Side-chain edits in a nanobody against an actinomycete tetratricopeptide repeat protein

The surface this nanobody covers is largely helical, a patch of alanine, valine and leucine side chains interspersed with glutamates. It belongs to the target, a tetratricopeptide repeat protein from Actinomycetes. Every structure and every effect on binding described here comes from computation, not from experiment.

Target sequence: MTDFTPFEDLLRGHAGLLEDTAHDRWVRAQALFADRAYREAAVLLAELLEESGDVRHELTDVRLLLARSLFHSAQLDGTIAVATELLEHDPNEPYAHLLLGRALQRKGRRDEAQPHLRLAELLGGYRT

Starting nanobody sequence: EVQLVESGGGLVQPGGSLRLSCAASGFTFSGNNMSWVRQAPGKGLEWIGRIFKHVITDYNPSLKSLVTISRDNSKNTLYLQMNSLRAEDTATYYCARAIRLGGKKEDILDIWGQGTTVTVSS

Predicted complex (target, then binder):
Amino acid sequence: MTDFTPFEDLLRGHAGLLEDTAHDRWVRAQALFADRAYREAAVLLAELLEESGDVRHELTDVRLLLARSLFHSAQLDGTIAVATELLEHDPNEPYAHLLLGRALQRKGRRDEAQPHLRLAELLGGYRT
Amino acid sequence: EVQLVESGGGLVQPGGSLRLSCAASGFTFSGNNMSWVRQAPGKGLEWIGRIFKHVITDYNPSLKSLVTISRDNSKNTLYLQMNSLRAEDTATYYCARAIRLGGKKEDILDIWGQGTTVTVSS
Repeated sequence: MTDFTPFEDLLRGHAGLLEDTAHDRWVRAQALFADRAYREAAVLLAELLEESGDVRHELTDVRLLLARSLFHSAQLDGTIAVATELLEHDPNEPYAHLLLGRALQRKGRRDEAQPHLRLAELLGGYRT
Repeated sequence: EVQLVESGGGLVQPGGSLRLSCAASGFTFSGNNMSWVRQAPGKGLEWIGRIFKHVITDYNPSLKSLVTISRDNSKNTLYLQMNSLRAEDTATYYCARAIRLGGKKEDILDIWGQGTTVTVSS
């Protein structure tokens, strides 16, 4: 077991007593994504969604970043699941259509991908 | 009548592979995170990993290279693939439903199966 310095131990103790906020985890997930640590970002974002209550179904940005994190780490089944969930909340979200279409395409499911890729072009102007 | 039933355990030679199954009933499997845990004879519980409802996995770092967790929501079934098995992997393997209570930093495993025994021996 690696010992922490006294200052780090104090911060760890305060963090344990005060608990990381949802905002702190969100900021950390964005930093992980920017550093291309996509798998770590995805786990943190998935945990953030699990801590939600009823007000949490307004967490579109969290779900979008999760889907992006899964896509960039080649977790295509996860990308499809989250993008589908996003479209259940907003059927016209063009970026969710793009991610879903691209993930289906990479899995060789081209017939299923095409309607989503067309909607991404129509709704969001994306080149597919 | 929530139930988890593990299967696929048995005797395997060192270096071998084994896939365990966990059949779920009585709850909405596709909406829940799931975990695998093992207990070697005379030892404590060791967390193997979890799979989120979004299919992302998170593993015990010491086991990450040896195991793969997957799920098939259409069959309400959780899987554990184990490769390159060693004698120290001899254990009873449990599947469990994982929940996170608000404000907590750790999962709670609230529903457990009865376990399936894996013996790795020459």

Residues are numbered sequentially along each chain, not by an antibody scheme. At the start, the binder's CDR2 loop lays Phe52, His54 and Ile56 against the target, while its Arg50 and Arg100 form salt bridges with target glutamates. Each mutant is made from, and compared with, the parent sequence, meaning the best design so far.

Mutant 1. His54→Trp/Gly102→Pro is expected to be a much stronger binder. The binder's His54 touches target Val82 and hydrogen-bonds to Glu85. Tryptophan keeps both interactions and extends across target Ala46, Leu49 and Glu50 as the nanobody shifts. In CDR3, Pro102 only grazes target Glu51, where glycine had no steady partner. The broad indole ring, which covers nonpolar surface while still offering a hydrogen bond, is the likelier source of the gain, although the edits are not tested separately. Both are carried forward.

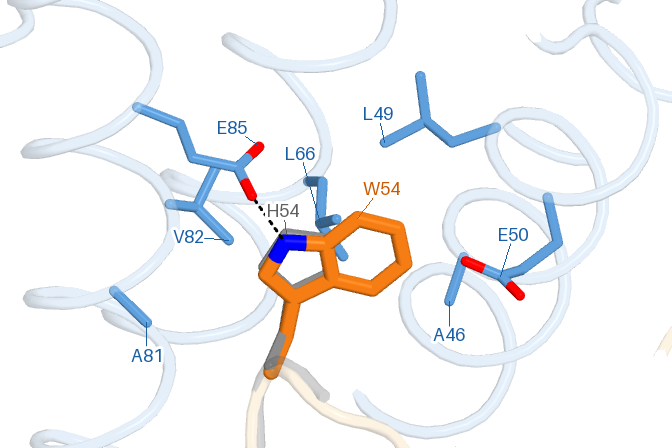
His54→Trp is shown with the old side chain in gray, the new one in orange, and target residues including Ala46, Leu49, Val82 and Glu85 in blue. The close-ups each come from a single predicted structure, whose polar contacts are dashed; a bond that most other predictions lack is treated as absent in the text.

Mutant 2. Gly31→Lys makes the nanobody more likely to bind, by the model. Glycine at this CDR1 position has no stable contact, whereas lysine just reaches target Glu88. The contact is light, and the binder's Arg100 stops resting on target Glu51, so the benefit may come from attraction between opposite charges more than from close packing. Lys31 joins the parent sequence.

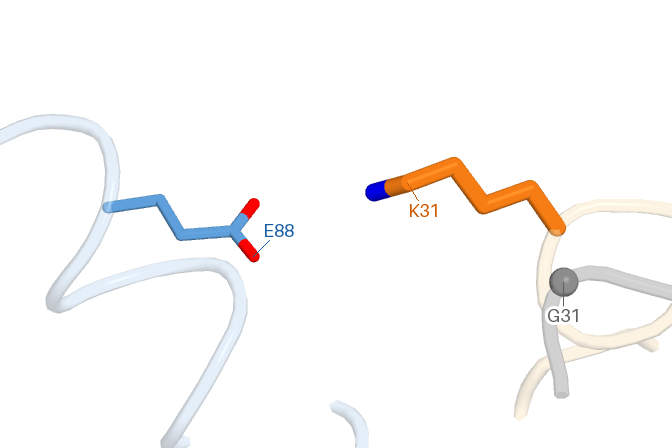
Gly31→Lys is shown beside target Glu88.

Mutant 3. With Trp54→Asn/Arg100→Asn/Lys105→Arg/Glu106→Gly, a far weaker binder is expected. The mutant cannot be placed reliably on the target, so only the old contacts offer clues. In the parent sequence, Trp54 lies against target residues including Leu49, Leu66, Ala81 and Val82, and Arg100 pairs with target Glu47. Small, neutral asparagine probably fills neither role, but the loss cannot be divided among the four edits. None is kept.

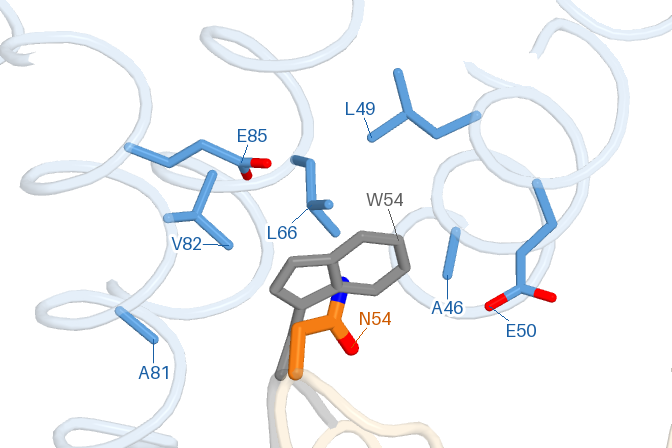
Trp54→Asn is shown among target Leu49, Leu66, Ala81, Val82 and Glu85.

Mutant 4. Trp54→Tyr/Lys105→Gly is, by the model, about as likely to bind as the parent sequence. Tyrosine covers much of the same target patch, including Ala46, Leu49, Leu66 and Val82, and also hydrogen-bonds to Glu85, which suggests that another aromatic ring with a polar group can serve here. In CDR3, Gly105 removes a positive charge near target Arg25 and brushes Glu51, while the binder's Gly103 loses its backbone hydrogen bond to that glutamate. Gains and losses may offset each other, and the parent sequence stays.

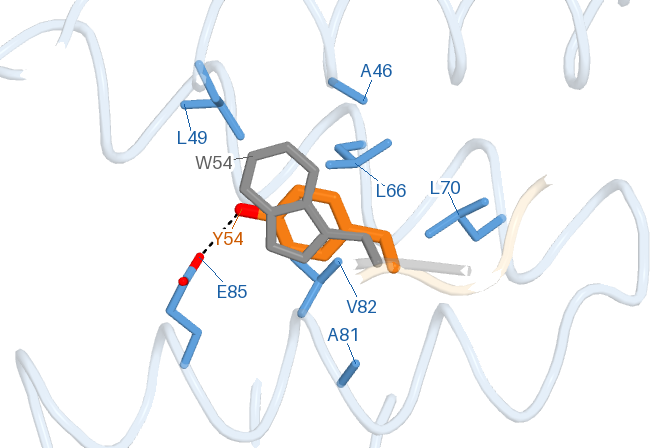
Trp54→Tyr is shown with target Ala46, Leu49, Leu66, Val82 and Glu85.

Mutant 5. Phe52→Asn/Ile56→Met/Lys105→Arg/Glu106→Ser is expected to be a stronger binder. In CDR2, Asn52 only skims target Ala46 and Glu50, where phenylalanine was packed. Met56 keeps isoleucine's contacts with target Val43 and Leu70 and exchanges Leu66 for Ala42 and Ala46. In CDR3, Arg105 remains near target Arg25 but now lies against Asp9 and forms a salt bridge with Glu51. Ser106 lightly meets the target's N-terminal segment, including Asp3 and Asp9, which might have repelled the old glutamate. The nanobody shifts, and its Arg50 and Arg100 move their salt bridges from target Glu47 to Glu50. Better charge matching and a flexible methionine may both help, though no edit is isolated. All four are carried forward.

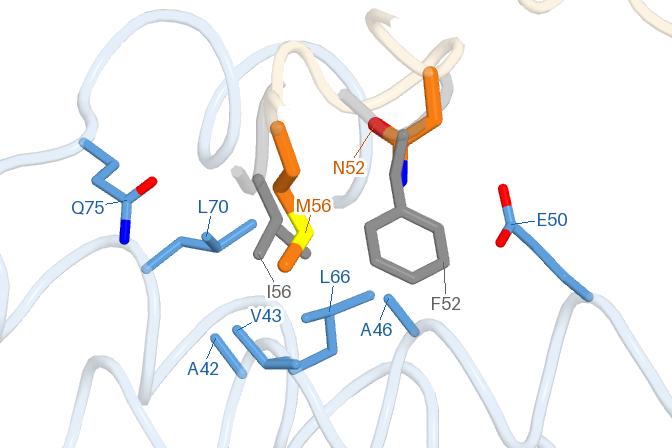
Ile56→Met and Phe52→Asn are shown with target Ala42, Val43, Ala46, Glu50 and Leu70.

Mutant 6. Val55→Ile/Asp58→Thr/Lys104→Thr/Ser106→Gly leaves expected binding essentially unchanged. Isoleucine sits on target Asp77 and Gly78 just as valine does, and Thr58 finds a contact with target Phe7 that aspartate lacked. Binder positions 104 and 106 touch the target only lightly, before and after. A conservative swap and changes at the rim thus appear tolerated, but none is adopted.

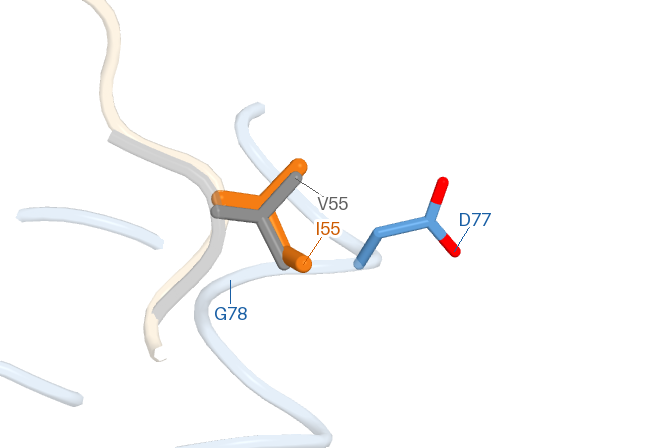
Val55→Ile is shown against target Asp77 and Gly78.

Mutant 7. Trp54→Tyr/Lys104→Arg/Arg105→Asp/Ser106→Ile is far less likely to bind, by the model. Tyr54 retains most of tryptophan's contacts, but the nanobody moves and none of the edited CDR3 residues holds on to the target. The salt bridge from binder position 105 to target Glu51 disappears, as do the hydrogen bonds from binder Asn33 and Gly103. Since tyrosine is tolerated in mutant 4, suspicion falls on CDR3, particularly on an aspartate placed where arginine faced acidic residues. The parent sequence is retained.

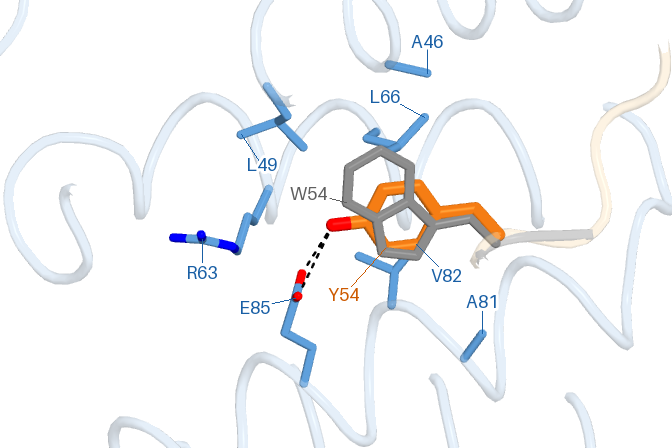
Trp54→Tyr is shown with target Leu49, Leu66, Ala81, Val82 and Glu85.

Mutant 8. The pair Asn33→Phe/Arg50→Ile is expected to give a much weaker binder. In the parent sequence both residues engage target Glu50, Asn33 through a hydrogen bond and Arg50 through a salt bridge. Phenylalanine merely rests against that glutamate, and isoleucine touches target Pro6 instead. CDR3 also loses contacts with target Glu50 and Glu51. The probable cost is a carboxylate left in the interface with nonpolar neighbors in place of polar partners. Both edits are dropped.

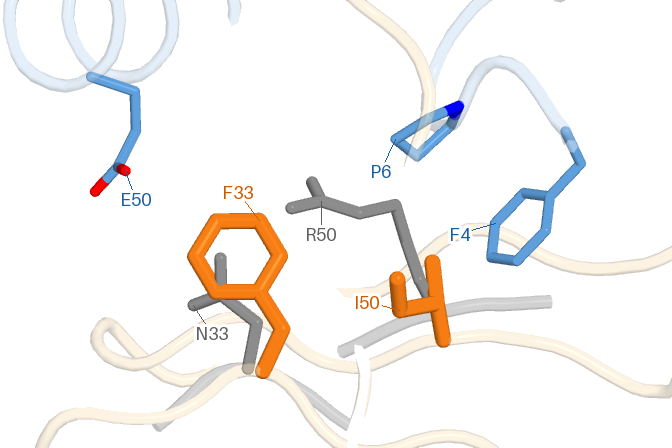
Arg50→Ile and Asn33→Phe are shown with target Phe4, Pro6 and Glu50.

Mutant 9. Asn33→Ser/Gly103→Leu is less likely to bind, according to the model. Serine preserves the hydrogen bond to target Glu50. Leucine, however, loses glycine's backbone-to-backbone hydrogen bond with target Glu51, and the binder's Arg105 loses its salt bridge to the same residue. Glycine allows backbone angles that leucine disfavors, so an altered CDR3 shape is a plausible cause. The parent sequence stands.

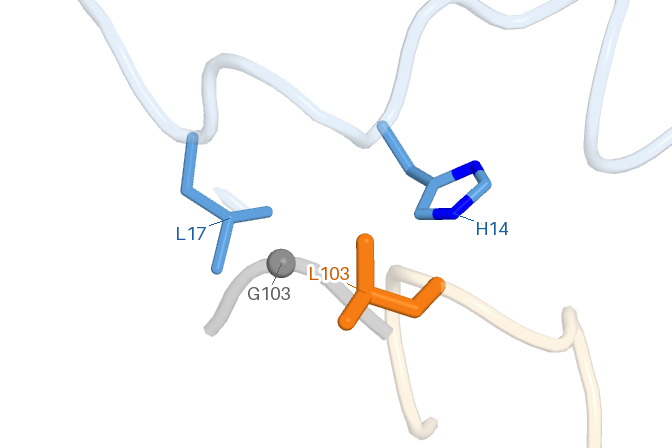
Gly103→Leu is shown near target His14 and Leu17, with the old binder laid onto the new pose.

Mutant 10. From Val55→Gly/Met56→Leu, a far weaker binder is expected. Glycine gives up valine's contact with target Asp77 and Gly78. Leucine still meets target Ala42, Val43 and Leu70 but misses Ala46. Nearby, target Glu50 loses contact with binder Trp54 and takes its hydrogen bond from binder Asn52 instead of Asn33. Thinner packing next to Trp54 probably explains the loss, though either edit could dominate. Neither is kept.

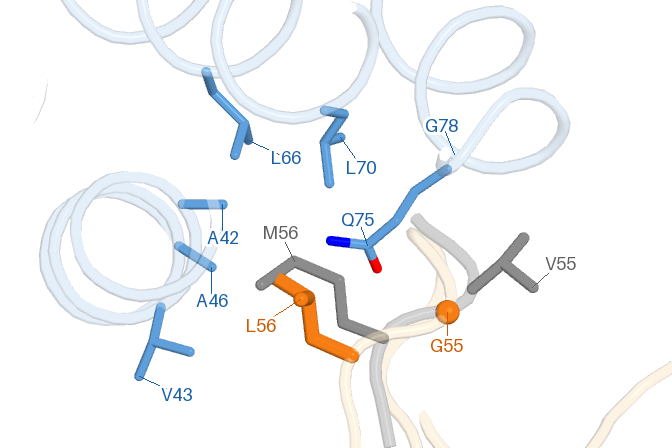
Met56→Leu and Val55→Gly are shown with target Ala42, Val43, Ala46, Leu70 and Gly78.

Mutant 11. Asn33→Gly/Asp58→Arg/Arg105→Gly/Asp110→Tyr makes binding much less likely, by the model. Gly33 loses the hydrogen bond to target Glu50, and Gly105 trades arginine's contacts with target Asp9 and Glu51 for a backbone hydrogen bond to His14. In the shifted complex, two previously unengaged positions find partners: Arg58 grazes target Glu47, and Tyr110 lies on target Met1 and Asp3. These additions apparently fail to compensate, even with a new salt bridge from binder Arg100 to target Glu51. The edits are set aside.

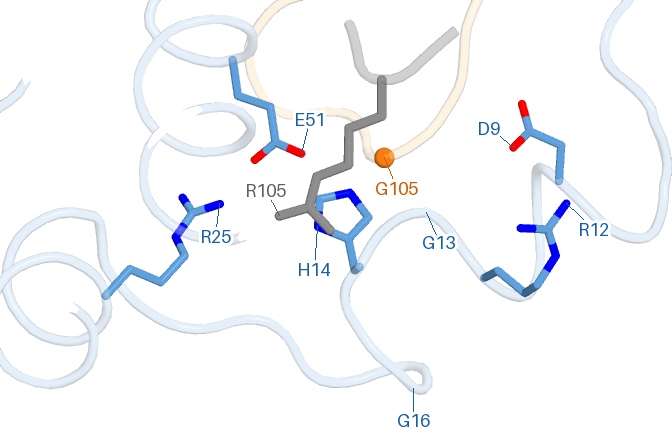
Arg105→Gly is shown with target Asp9, His14, Arg25 and Glu51.

Mutant 12. The single edit Asp107→Gly is expected to yield a weaker binder. This CDR3 aspartate only brushes target Asp3, and glycine makes no lasting contact, so direct interactions do not explain the result. The nanobody shifts and its Gly103 loses the backbone bond to target Glu51, hinting that Asp107 helps hold the loop in shape. The parent sequence keeps its aspartate.

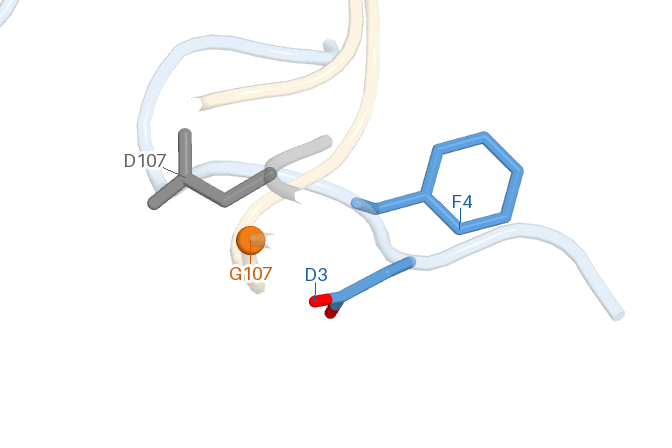
Asp107→Gly is shown beside target Asp3 and Phe4.

Mutant 13. Arg100→Lys/Gly103→Asn/Arg105→Tyr/Asp107→Gly is, by the model, less likely to bind. Lysine retains the positive charge but scarcely reaches target Glu50, where arginine packed and formed a salt bridge. Asn103 and Tyr105 let go of target Glu51, Gly107 has no partner, and the complex rearranges. Losing the glutamate contacts plausibly hurts, but Asp107→Gly is unfavorable by itself, so the cost of the other edits is uncertain. None is carried forward.

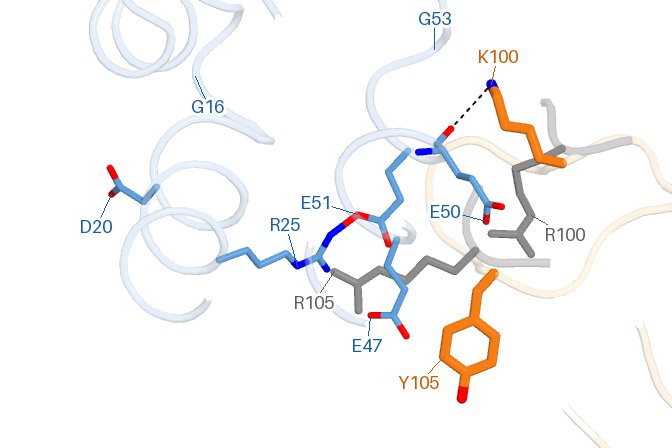
Arg105→Tyr and Arg100→Lys are shown with target Arg25, Glu47, Glu50 and Glu51.

Mutant 14. Lys53→Glu/Trp54→Glu/Val55→Tyr/Leu109→Ile is expected to be a far weaker binder, and no dependable complex emerges. In the parent sequence, Lys53 forms salt bridges with target Asp54 and Glu85, Trp54 covers the nonpolar patch, Val55 sits on target Asp77 and Gly78, and Leu109 skims target Thr2. The new glutamates would presumably face like charges while leaving the patch uncovered, although the edits cannot be judged individually. The parent sequence is unchanged.

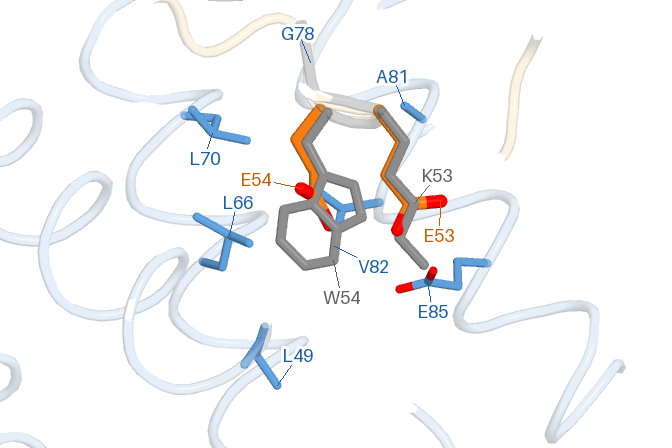
Trp54→Glu and Lys53→Glu are shown near target Leu49, Leu66, Val82 and Glu85, with the mutant laid onto the earlier design's pose.

Mutant 15. Asn33→His is expected to bind about as well as the parent sequence. Histidine leans on target Glu50 instead of hydrogen-bonding to it, and the binder's Asn52 supplies a hydrogen bond in its place. The glutamate thus keeps polar partners, which may be why the exchange makes little difference. Asn33 is retained.

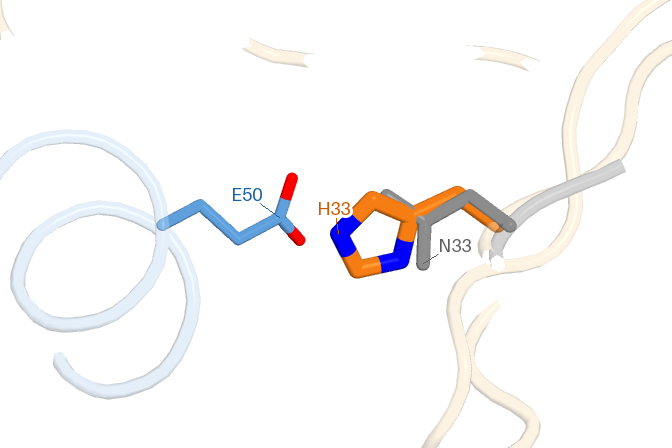
Asn33→His is shown next to target Glu50.

The best design overall is mutant 5, which is expected to be a much stronger binder than the starting nanobody. It carries Gly31→Lys/Phe52→Asn/His54→Trp/Ile56→Met/Gly102→Pro/Lys105→Arg/Glu106→Ser, and its interface is predicted with confidence.

Final nanobody sequence: EVQLVESGGGLVQPGGSLRLSCAASGFTFSKNNMSWVRQAPGKGLEWIGRINKWVMTDYNPSLKSLVTISRDNSKNTLYLQMNSLRAEDTATYYCARAIRLPGKRSDILDIWGQGTTVTVSS

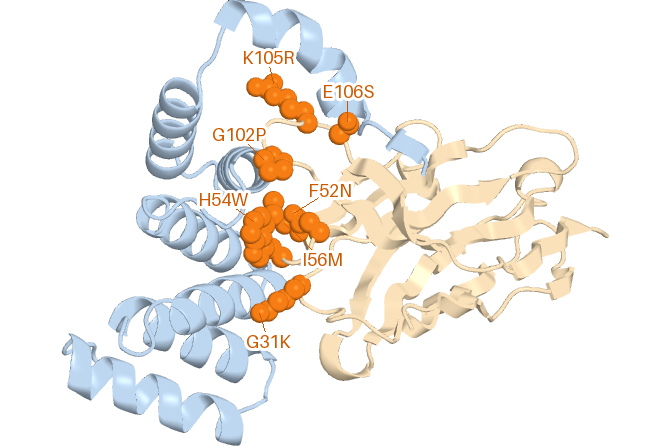
The whole final complex is shown with the target in pale blue, the binder in pale orange, and the side chains that differ from the start as orange spheres.

Against this target, the predictions favor a nonpolar center supplied by CDR2. Binder position 54 suits a large aromatic side chain that covers target Leu49, Leu66 and Val82 while hydrogen-bonding to Glu85: tryptophan, with tyrosine a plausible substitute. Beside it, valine or isoleucine at 55 rests on target Asp77 and Gly78, and methionine at 56 spans target Ala42, Val43, Ala46 and Leu70.

Around that center, the predictions favor positive charges facing the target's acids. Binder Lys31 pairs with target Glu88, Lys53 with target Asp54 and Glu85, Arg50 and Arg100 with target Glu50, and Arg105 with target Glu51. They also favor a polar residue such as asparagine or histidine at binder position 33, and keeping Gly103 and Asp107, which seem to position CDR3 against target Glu51. The changes to avoid, judged mostly from combined edits, are acidic residues at binder positions 53, 54 or 105, small side chains at 54 or 55, and nonpolar replacements for the residues that engage the carboxylate of target Glu50.